Mutations in a minibinder against a PadR-family transcription regulator

A helix-borne tyrosine, able both to pack and to hydrogen bond, marked this site on the N-terminal domain of a PadR transcription regulator from Actinomycetes. All structures and binding outcomes below were computed, not measured.

Target sequence: MTAMREPTFLVLTALADGPLHGYGVIQEVSALSQGETVLGAGTLYGALDRLAERGLVAVDREEAVDGRLRRYYRLTDDGAAALAAEVARLRRNASAAEARLRRRPGPAFGATSGATA

Starting 65-residue binder: SELEIVKRFLADLPDDPKKDIPQIEILFDKVKEKDAKKEILEYLKEKIKKYPEYKELYERYKKLV

Structure prediction before any mutation:
């Protein structure tokens, strides 16, 4: 399985709770990344178009707002499956890294974490 | 195109001048195509009826396009 780029992961995650329009996705990606990822309008709409072409997102509905078309995007079943597969990959990698860090010489990380789960 | 990006972004704004004006300023500075800048001008002109605070920004940008 090819690793998902982090901006793509955040966009799909933002849509997992329900449909959003583009600016709503920008805001949720920023919140999810604690401000580290802030998408510009061109980057965002390009990403949504590419994800729609791949069938990972779809237009949920459209509405007119002051004579302009607002589109809401939703996560598709294929998009949800792709996101779930990436979550599983990240969990496996995180677990492997944590196991190795616990076995390092020196107590600082292991002692302060206290976690041996 | 920049024009299509602008149209999509403006449609998605929350209709709150405190939040929208900074975003519009960023958008205007980033787009280079004249038709995209004119679309922003038309948006500001339309919004003045609801939010008079857009008038100063509209007049400023009108001089630049």
């Amino acid at each position: 399985m090819t690793a998902m780029r982090e901006p793509t992961f955040l966009v799909l995650t933002a849509l997992a709770d329900g449909p959003l329009h583009g600016y709503g996705v920008i805001q949720e990606v920023s919140a999810l990344s604690q401000g580290e990822t802030v998408l510009g309008a061109g980057t965002l709409y390009g990403a949504l178009d590419r994800l729609a072409e791949r069938g990972l997102v779809a237009v949920d509905r459209e509405e007119a707002v002051d004579g302009r078309l607002r589109r809401y995007y939703r996560l598709t079943d294929d998009g949800a499956a792709a996101l779930a597969a990436e979550v599983a990959r990240l969990r496996r990698n995180a677990s492997a890294a944590e196991a190795r860090l616990r076995r390092r010489p020196g107590p600082a990380f292991g002692a302060t974490s206290g976690a041996t789960a | 195109s920049e024009l299509e990006i602008v149209k999509r972004f403006l449609a998605d704004l929350p209709d709150d001048p405190k939040k929208d004006i900074p975003q519009i300023e960023i958008l205007f500075d980033k787009v280079k195509e004249k038709d995209a800048k004119k679309e922003i001008l038309e948006y500001l002109k339309e919004k003045i009826k609801k939010y008079p605070e857009y008038k100063e920004l509209y007049e400023r940008y009108k001089k630049l396009v």

That tyrosine, target Tyr45, met Arg8, Phe9 and Asp12 on the binder's first helix. The binder's third helix formed salt bridges with target Asp66 and Arg68. Each variant was compared with the reference, the best design up to that point, and all mutations were in the binder.

1. R8K/K32P was evaluated for its effect on binding, and the prediction was strongly unfavorable. Binder Arg8 had lain against target Tyr45, bridged to Asp49 and hydrogen bonded to Tyr73, whereas the variant could not be placed reliably. Lysine keeps the charge but lacks arginine's flat, multi-donor group. Proline at binder position 32, away from the interface, may also have strained its loop.

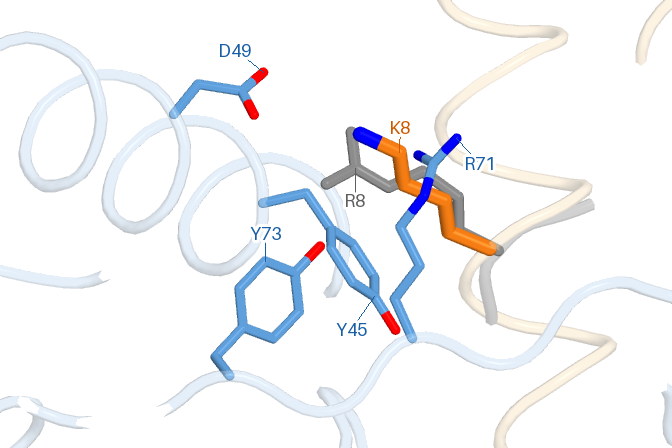
R8K near target Tyr45, Asp49, Arg71 and Tyr73, with the old side chain gray, the new one orange and the target's residues blue. Each close-up shows one of several predicted models, with close polar atoms joined by dashes; the text goes by what most predictions agree on, which may be fewer bonds.

2. E39D/K47N was predicted to bind more weakly than the reference. Binder Asp39 kept the salt bridge to target Arg68, but Asn47 only grazed target Asp66, the former partner of Lys47. Binder Glu46 also lost its bridge to Arg68, which now lay near binder Leu10 and the like-charged Lys7. Poorer charge pairing probably contributed.

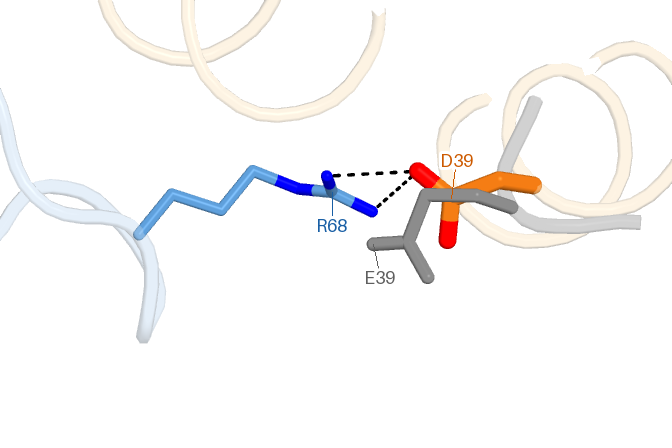
E39D beside target Arg68.

3. With R8K/A11N, predicted binding suffered severely, and no dependable complex emerged. Binder Ala11 had fitted against target Arg68 and Arg70, with a backbone hydrogen bond to the latter. Asparagine may have crowded that spot, although the accompanying loss of binder Arg8 could have been enough.

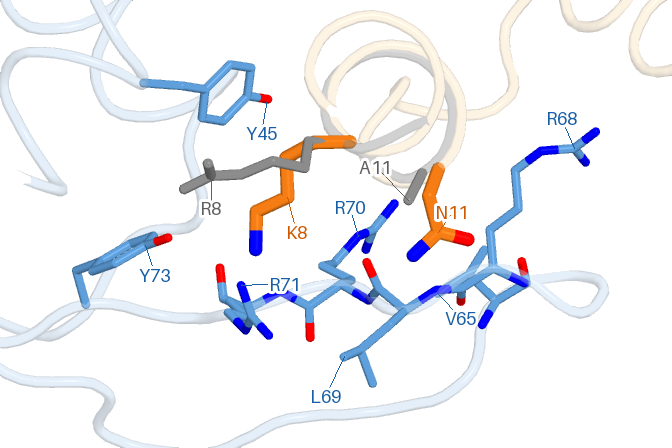
R8K/A11N overlaid on the earlier design's pose, near target Tyr45, Arg68, Arg70 and Tyr73.

4. R8V/A11H/D12Q was expected to weaken binding greatly, and its placement was uncertain. Binder Asp12 had nestled against target His21 and Tyr23, hydrogen bonded to Tyr45 and the Gly22 backbone, and paired with Arg70. Glutamine removed that charge, valine lacked the reach of binder Arg8, and histidine added bulk at position 11. Their effects could not be separated.

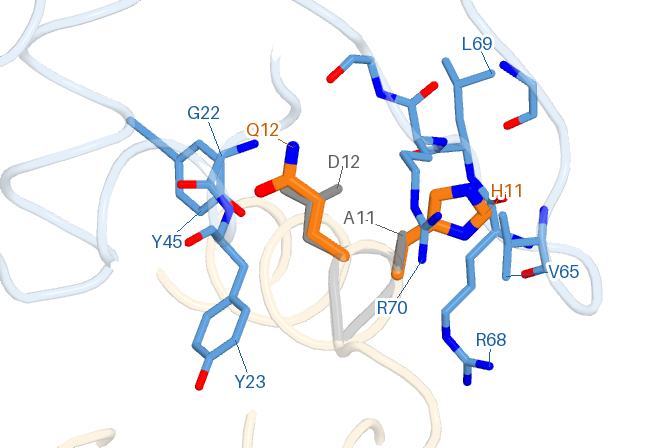
D12Q and A11H overlaid on the earlier design's pose, near target Gly22, Tyr23, Tyr45, Arg68 and Arg70.

5. The computed binding outcome for F9I/E46N was a large loss. Binder Phe9 had spanned target Tyr23, Ile26, Ala41 and Tyr45, but isoleucine reached only Ala41 and Tyr45, suggesting an underfilled hydrophobic patch. Binder Asn46 gave up the salt bridge to target Arg68. New contacts from binder Leu10 and Gln23 did not compensate.

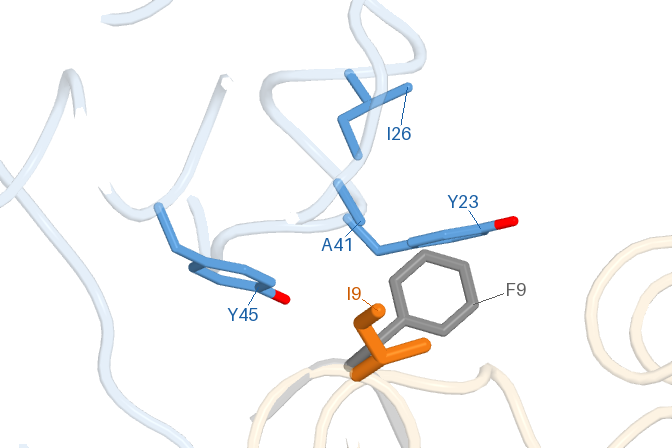
F9I among target Tyr23, Ile26, Ala41 and Tyr45.

6. The verdict on D12E/L13M/E39K was sharply reduced predicted binding, with no credible binding arrangement. Glutamate lengthened the closely fitted binder Asp12, while Lys39 put a positive charge where an acid had paired with target Arg68. Binder Leu13 had bonded to target Arg70 through its backbone, which methionine could in principle still do.

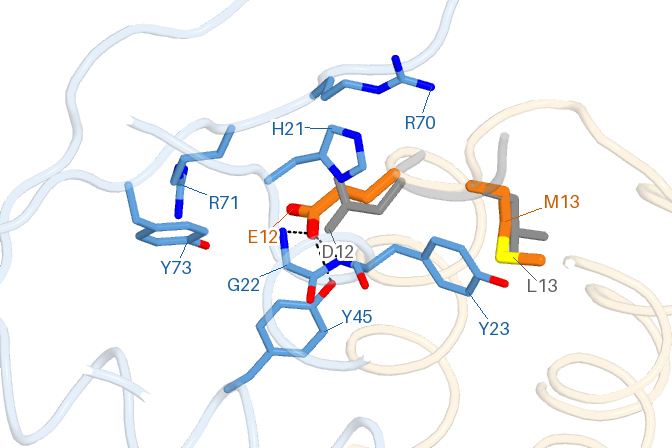
D12E and L13M near target His21, Gly22, Tyr23, Tyr45 and Arg70.

7. I5V/A11E/E46W was assessed as highly unfavorable for predicted binding, and the model did not settle on a complex. Valine shortened binder Ile5, which had covered target Ala41 and Gly42, and tryptophan removed an acidic partner of target Arg68. Binder Glu11 complemented the nearby arginines in charge but may have been too large.

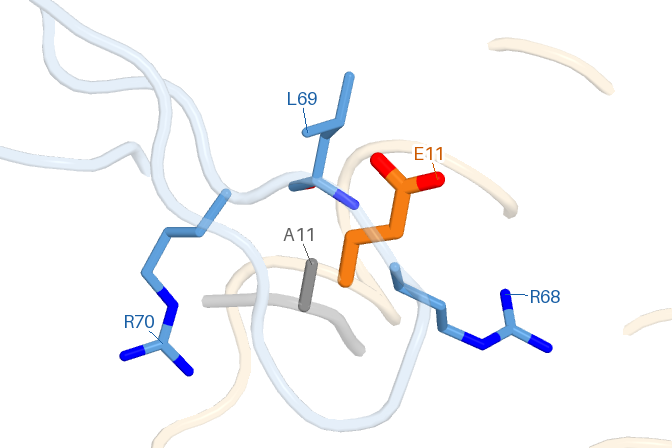
A11E beside target Arg68, Leu69 and Arg70.

8. Against the reference, K7Q/D12W was far weaker in modelled binding and had no well-defined position. Binder Lys7 had only brushed target Arg68. The likelier cause was therefore Trp12, a bulky ring replacing the small carboxylate that had bonded to target Gly22, Tyr45 and Arg70.

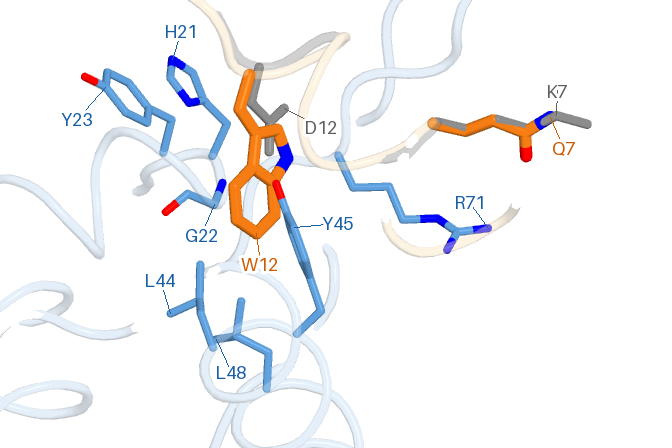
D12W and K7Q overlaid on the earlier design's pose, with target His21, Gly22, Tyr23 and Tyr45.

9. With V6A/K7N, predicted binding improved, and this variant became the reference. Binder Asn7 hydrogen bonded to target Arg68, which lysine had scarcely reached. A neutral acceptor plausibly suited the arginine better than another positive charge. Binder position 6 made no persistent contact before or after, though an indirect contribution remained possible.

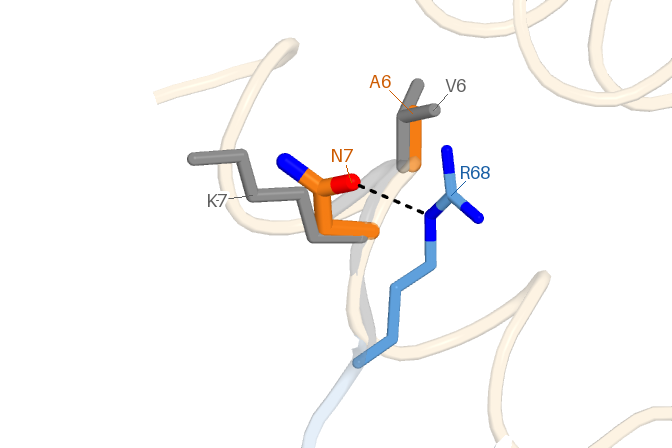
K7N and V6A with target Arg68.

10. I5L/R8L was expected to weaken binding markedly, and no trustworthy complex was obtained. Binder Leu8 could offer hydrophobic surface to target Tyr45 but could not replace arginine's polar bonds to Asp49 and Tyr73. Binder Leu5 also changed the shape presented to target Ala41 and Gly42.

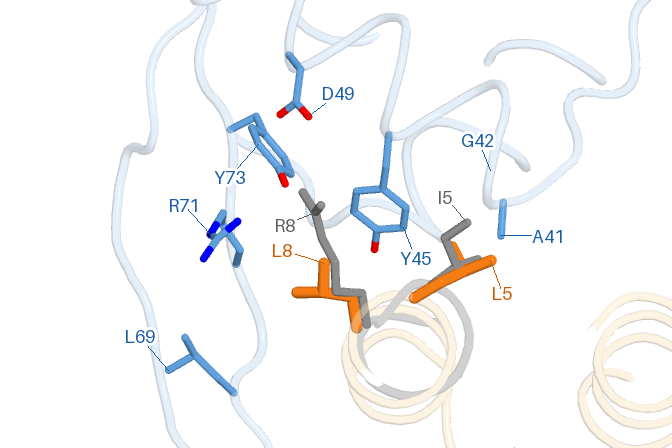
R8L and I5L near target Ala41, Gly42, Tyr45, Asp49 and Tyr73.

11. For D12E/L13G, the predicted outcome was a heavy loss of binding. Binder Glu12 kept the hydrogen bonds to target Gly22 and Tyr45 and added one to His21, but lacked the Arg70 salt bridge and Tyr23 contact. Binder Gly13 retained the backbone bond to target Arg70, while binder Tyr43 left Arg68. A poorly fitting longer acid or a more flexible loop could have been responsible.

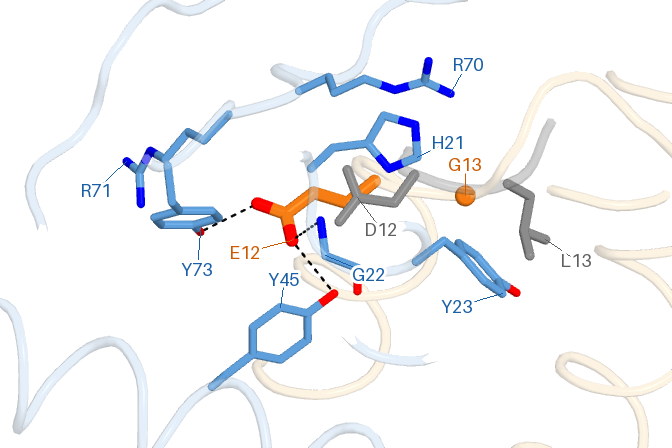
D12E and L13G near target His21, Gly22, Tyr23, Tyr45 and Arg70.

12. The computed verdict on Q23A/K30E was improved binding, and both mutations were carried forward. Binder Lys30 had made no lasting contact, but Glu30 rested against target Gly40 and Ala41 and hydrogen bonded to the backbone of Ala41 and Gly42. A carboxylate suits the free amide groups at the start of a helix, which probably explained the gain. Binder Ala23 largely withdrew from target Tyr23. Binder Phe9 added a backbone bond to target Tyr45, and binder Leu10 replaced Tyr43 against target Arg68.

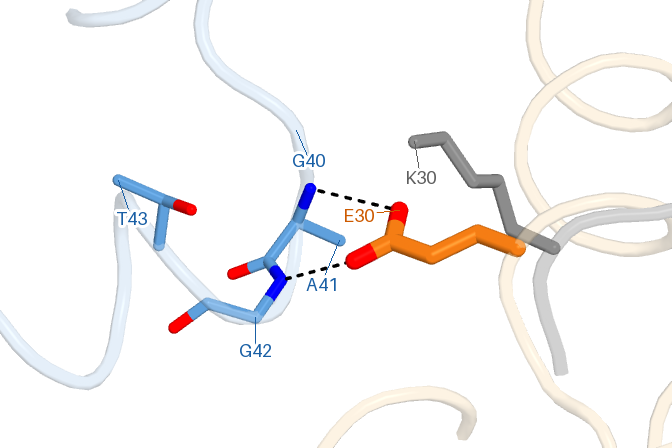
K30E beside target Gly40, Ala41, Gly42 and Thr43.

13. I5E/Y43W was evaluated, and the predicted effect on binding was very unfavorable. Binder Glu5 still touched target Ala41 and Gly42 but brought a charge to that nonpolar spot. Binder Trp43 pressed against target Arg68, which tyrosine had hardly touched. Binder Leu10 lost Arg68, Ala11 lost its packing with target Arg70 and Asp12 its salt bridge, suggesting a disturbed first helix.

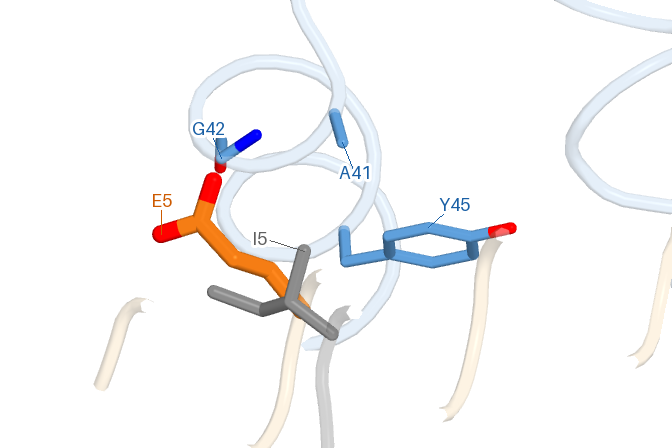
I5E near target Ala41, Gly42 and Tyr45.

14. Compared with the reference, E30D/K47D was predicted to be much weaker. The shorter binder Asp30 kept the hydrogen bond to target Ala41 but lost the Gly42 bond and the surrounding packing. Binder Asp47 turned a salt bridge with target Asp66 into a likely repulsion. The bridge from binder Asp12 to target Arg70 also disappeared.

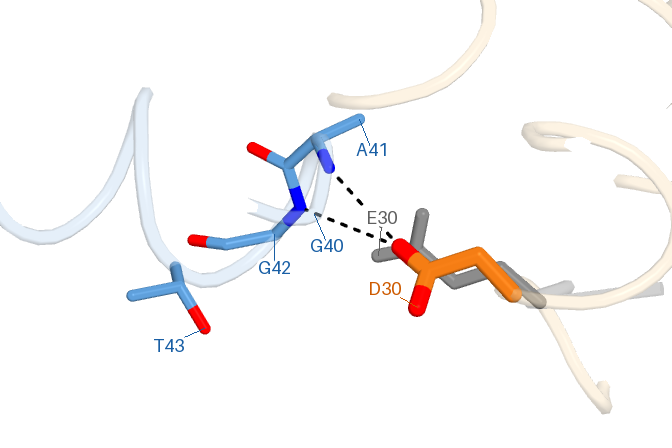
E30D beside target Gly40, Ala41, Gly42 and Thr43.

15. With I5T/D20A/I48V, modelled binding improved, making this the new reference. Binder Thr5 touched target Ala41 but no longer Gly42, and binder positions 20 and 48 stayed off the interface. Binder Asp12 gained a hydrogen bond to the backbone of target Tyr23, whose contact with binder Leu13 gave way to one with Ala23. The contacts did not clearly explain the gain or single out a mutation.

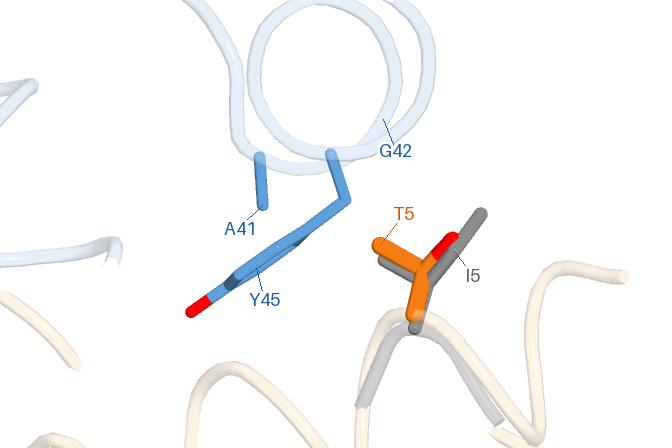
I5T near target Ala41, Gly42 and Tyr45.

16. L13R/A23I was expected to weaken binding substantially. Binder Arg13 formed a salt bridge with target Asp66 but sat near the like-charged Arg70 and lacked the former backbone bond to it. Binder Ile23 still met target Tyr23, while binder Asp12 lost its bond to that residue's backbone. The new bridge apparently did not offset these changes.

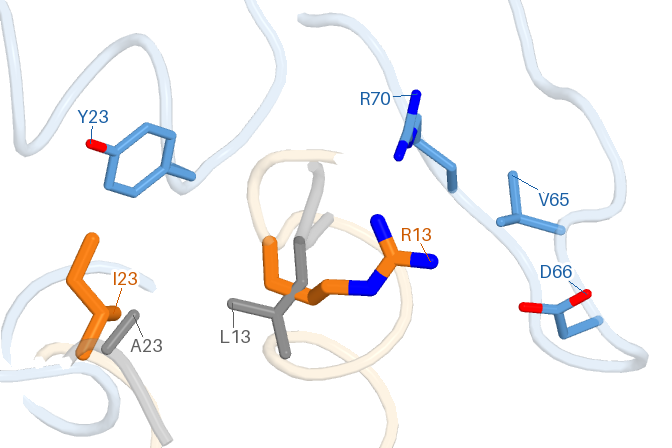
L13R and A23I near target Tyr23, Val65, Asp66 and Arg70.

17. The binding outcome computed for L13F/E30G was a large loss, with the binder's position unresolved. Glycine removed the side chain that had bonded to the backbone of target Ala41 and Gly42. Because earlier designs had been placed on the target without binder Glu30, the bulky Phe13 or a glycine-weakened second helix may also have mattered.

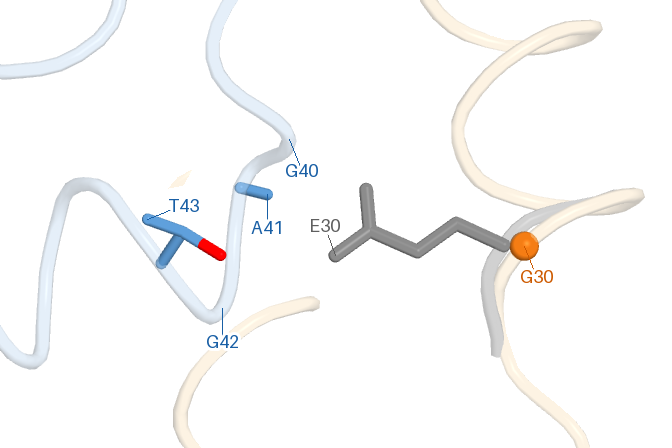
E30G overlaid on the earlier design's pose, beside target Gly40, Ala41, Gly42 and Thr43.

18. The verdict on F9Y/L10D was greatly reduced predicted binding, without a convincing complex. Binder Tyr9 added a hydroxyl to the ring lying among target Tyr23, Ile26, Ala41 and Tyr45, where it may have fitted poorly. Binder Asp10 replaced a leucine that had leaned on target Arg68 and, despite its complementary charge, may have destabilized the helix.

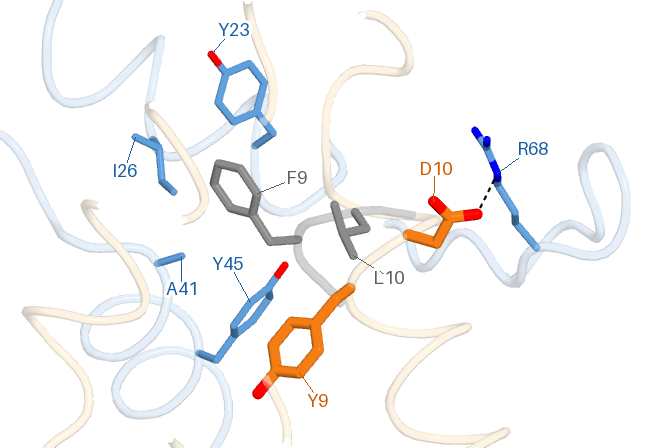
F9Y and L10D near target Tyr23, Ile26, Ala41, Tyr45 and Arg68.

The best design was variant 15, carrying I5T/V6A/K7N/D20A/Q23A/K30E/I48V. It was predicted to bind far better than the starting design, with a confidently modelled interface.

Final sequence: SELETANRFLADLPDDPKKAIPAIEILFDEVKEKDAKKEILEYLKEKVKKYPEYKELYERYKKLV

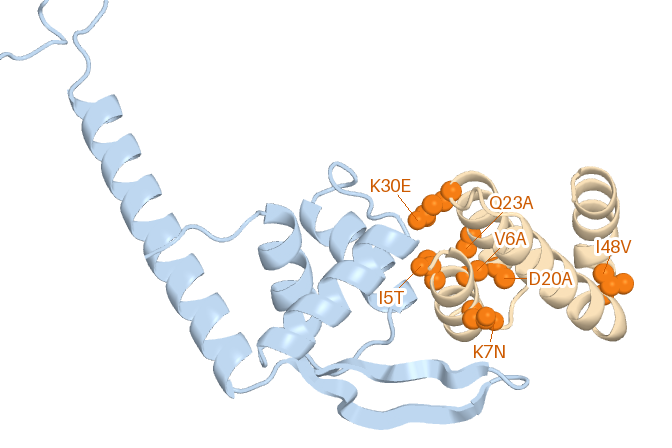
The final complex, with the target pale blue, the binder pale orange and side chains that differ from the start shown as orange spheres.

The predictions favored a binder that preserved the core of its first helix: Arg8 for target Tyr45, Asp49 and Tyr73; Phe9 for the hydrophobic patch at target Tyr23, Ile26, Ala41 and Tyr45; a small Ala11 against target Arg68 and Arg70; and a short acid, Asp12, for target Tyr45 and the Gly22 and Tyr23 backbone. Binder Leu13 supplied a backbone bond to target Arg70. Around this core, they favored binder Asn7, Leu10 and an acid at position 39 facing target Arg68, Lys47 opposite target Asp66, and Glu30 reaching the backbone of target Ala41 and Gly42. Threonine at binder position 5 and alanine at 23 were accommodated.

Variants that replaced binder Arg8, Phe9, Ala11, Asp12 or Leu13, even conservatively, all had much poorer predicted binding. The predictions also argued against shortening binder Glu30 or placing like charges beside target Asp66 and Arg70. Because every variant combined mutations, these preferences remained inferences about the individual positions.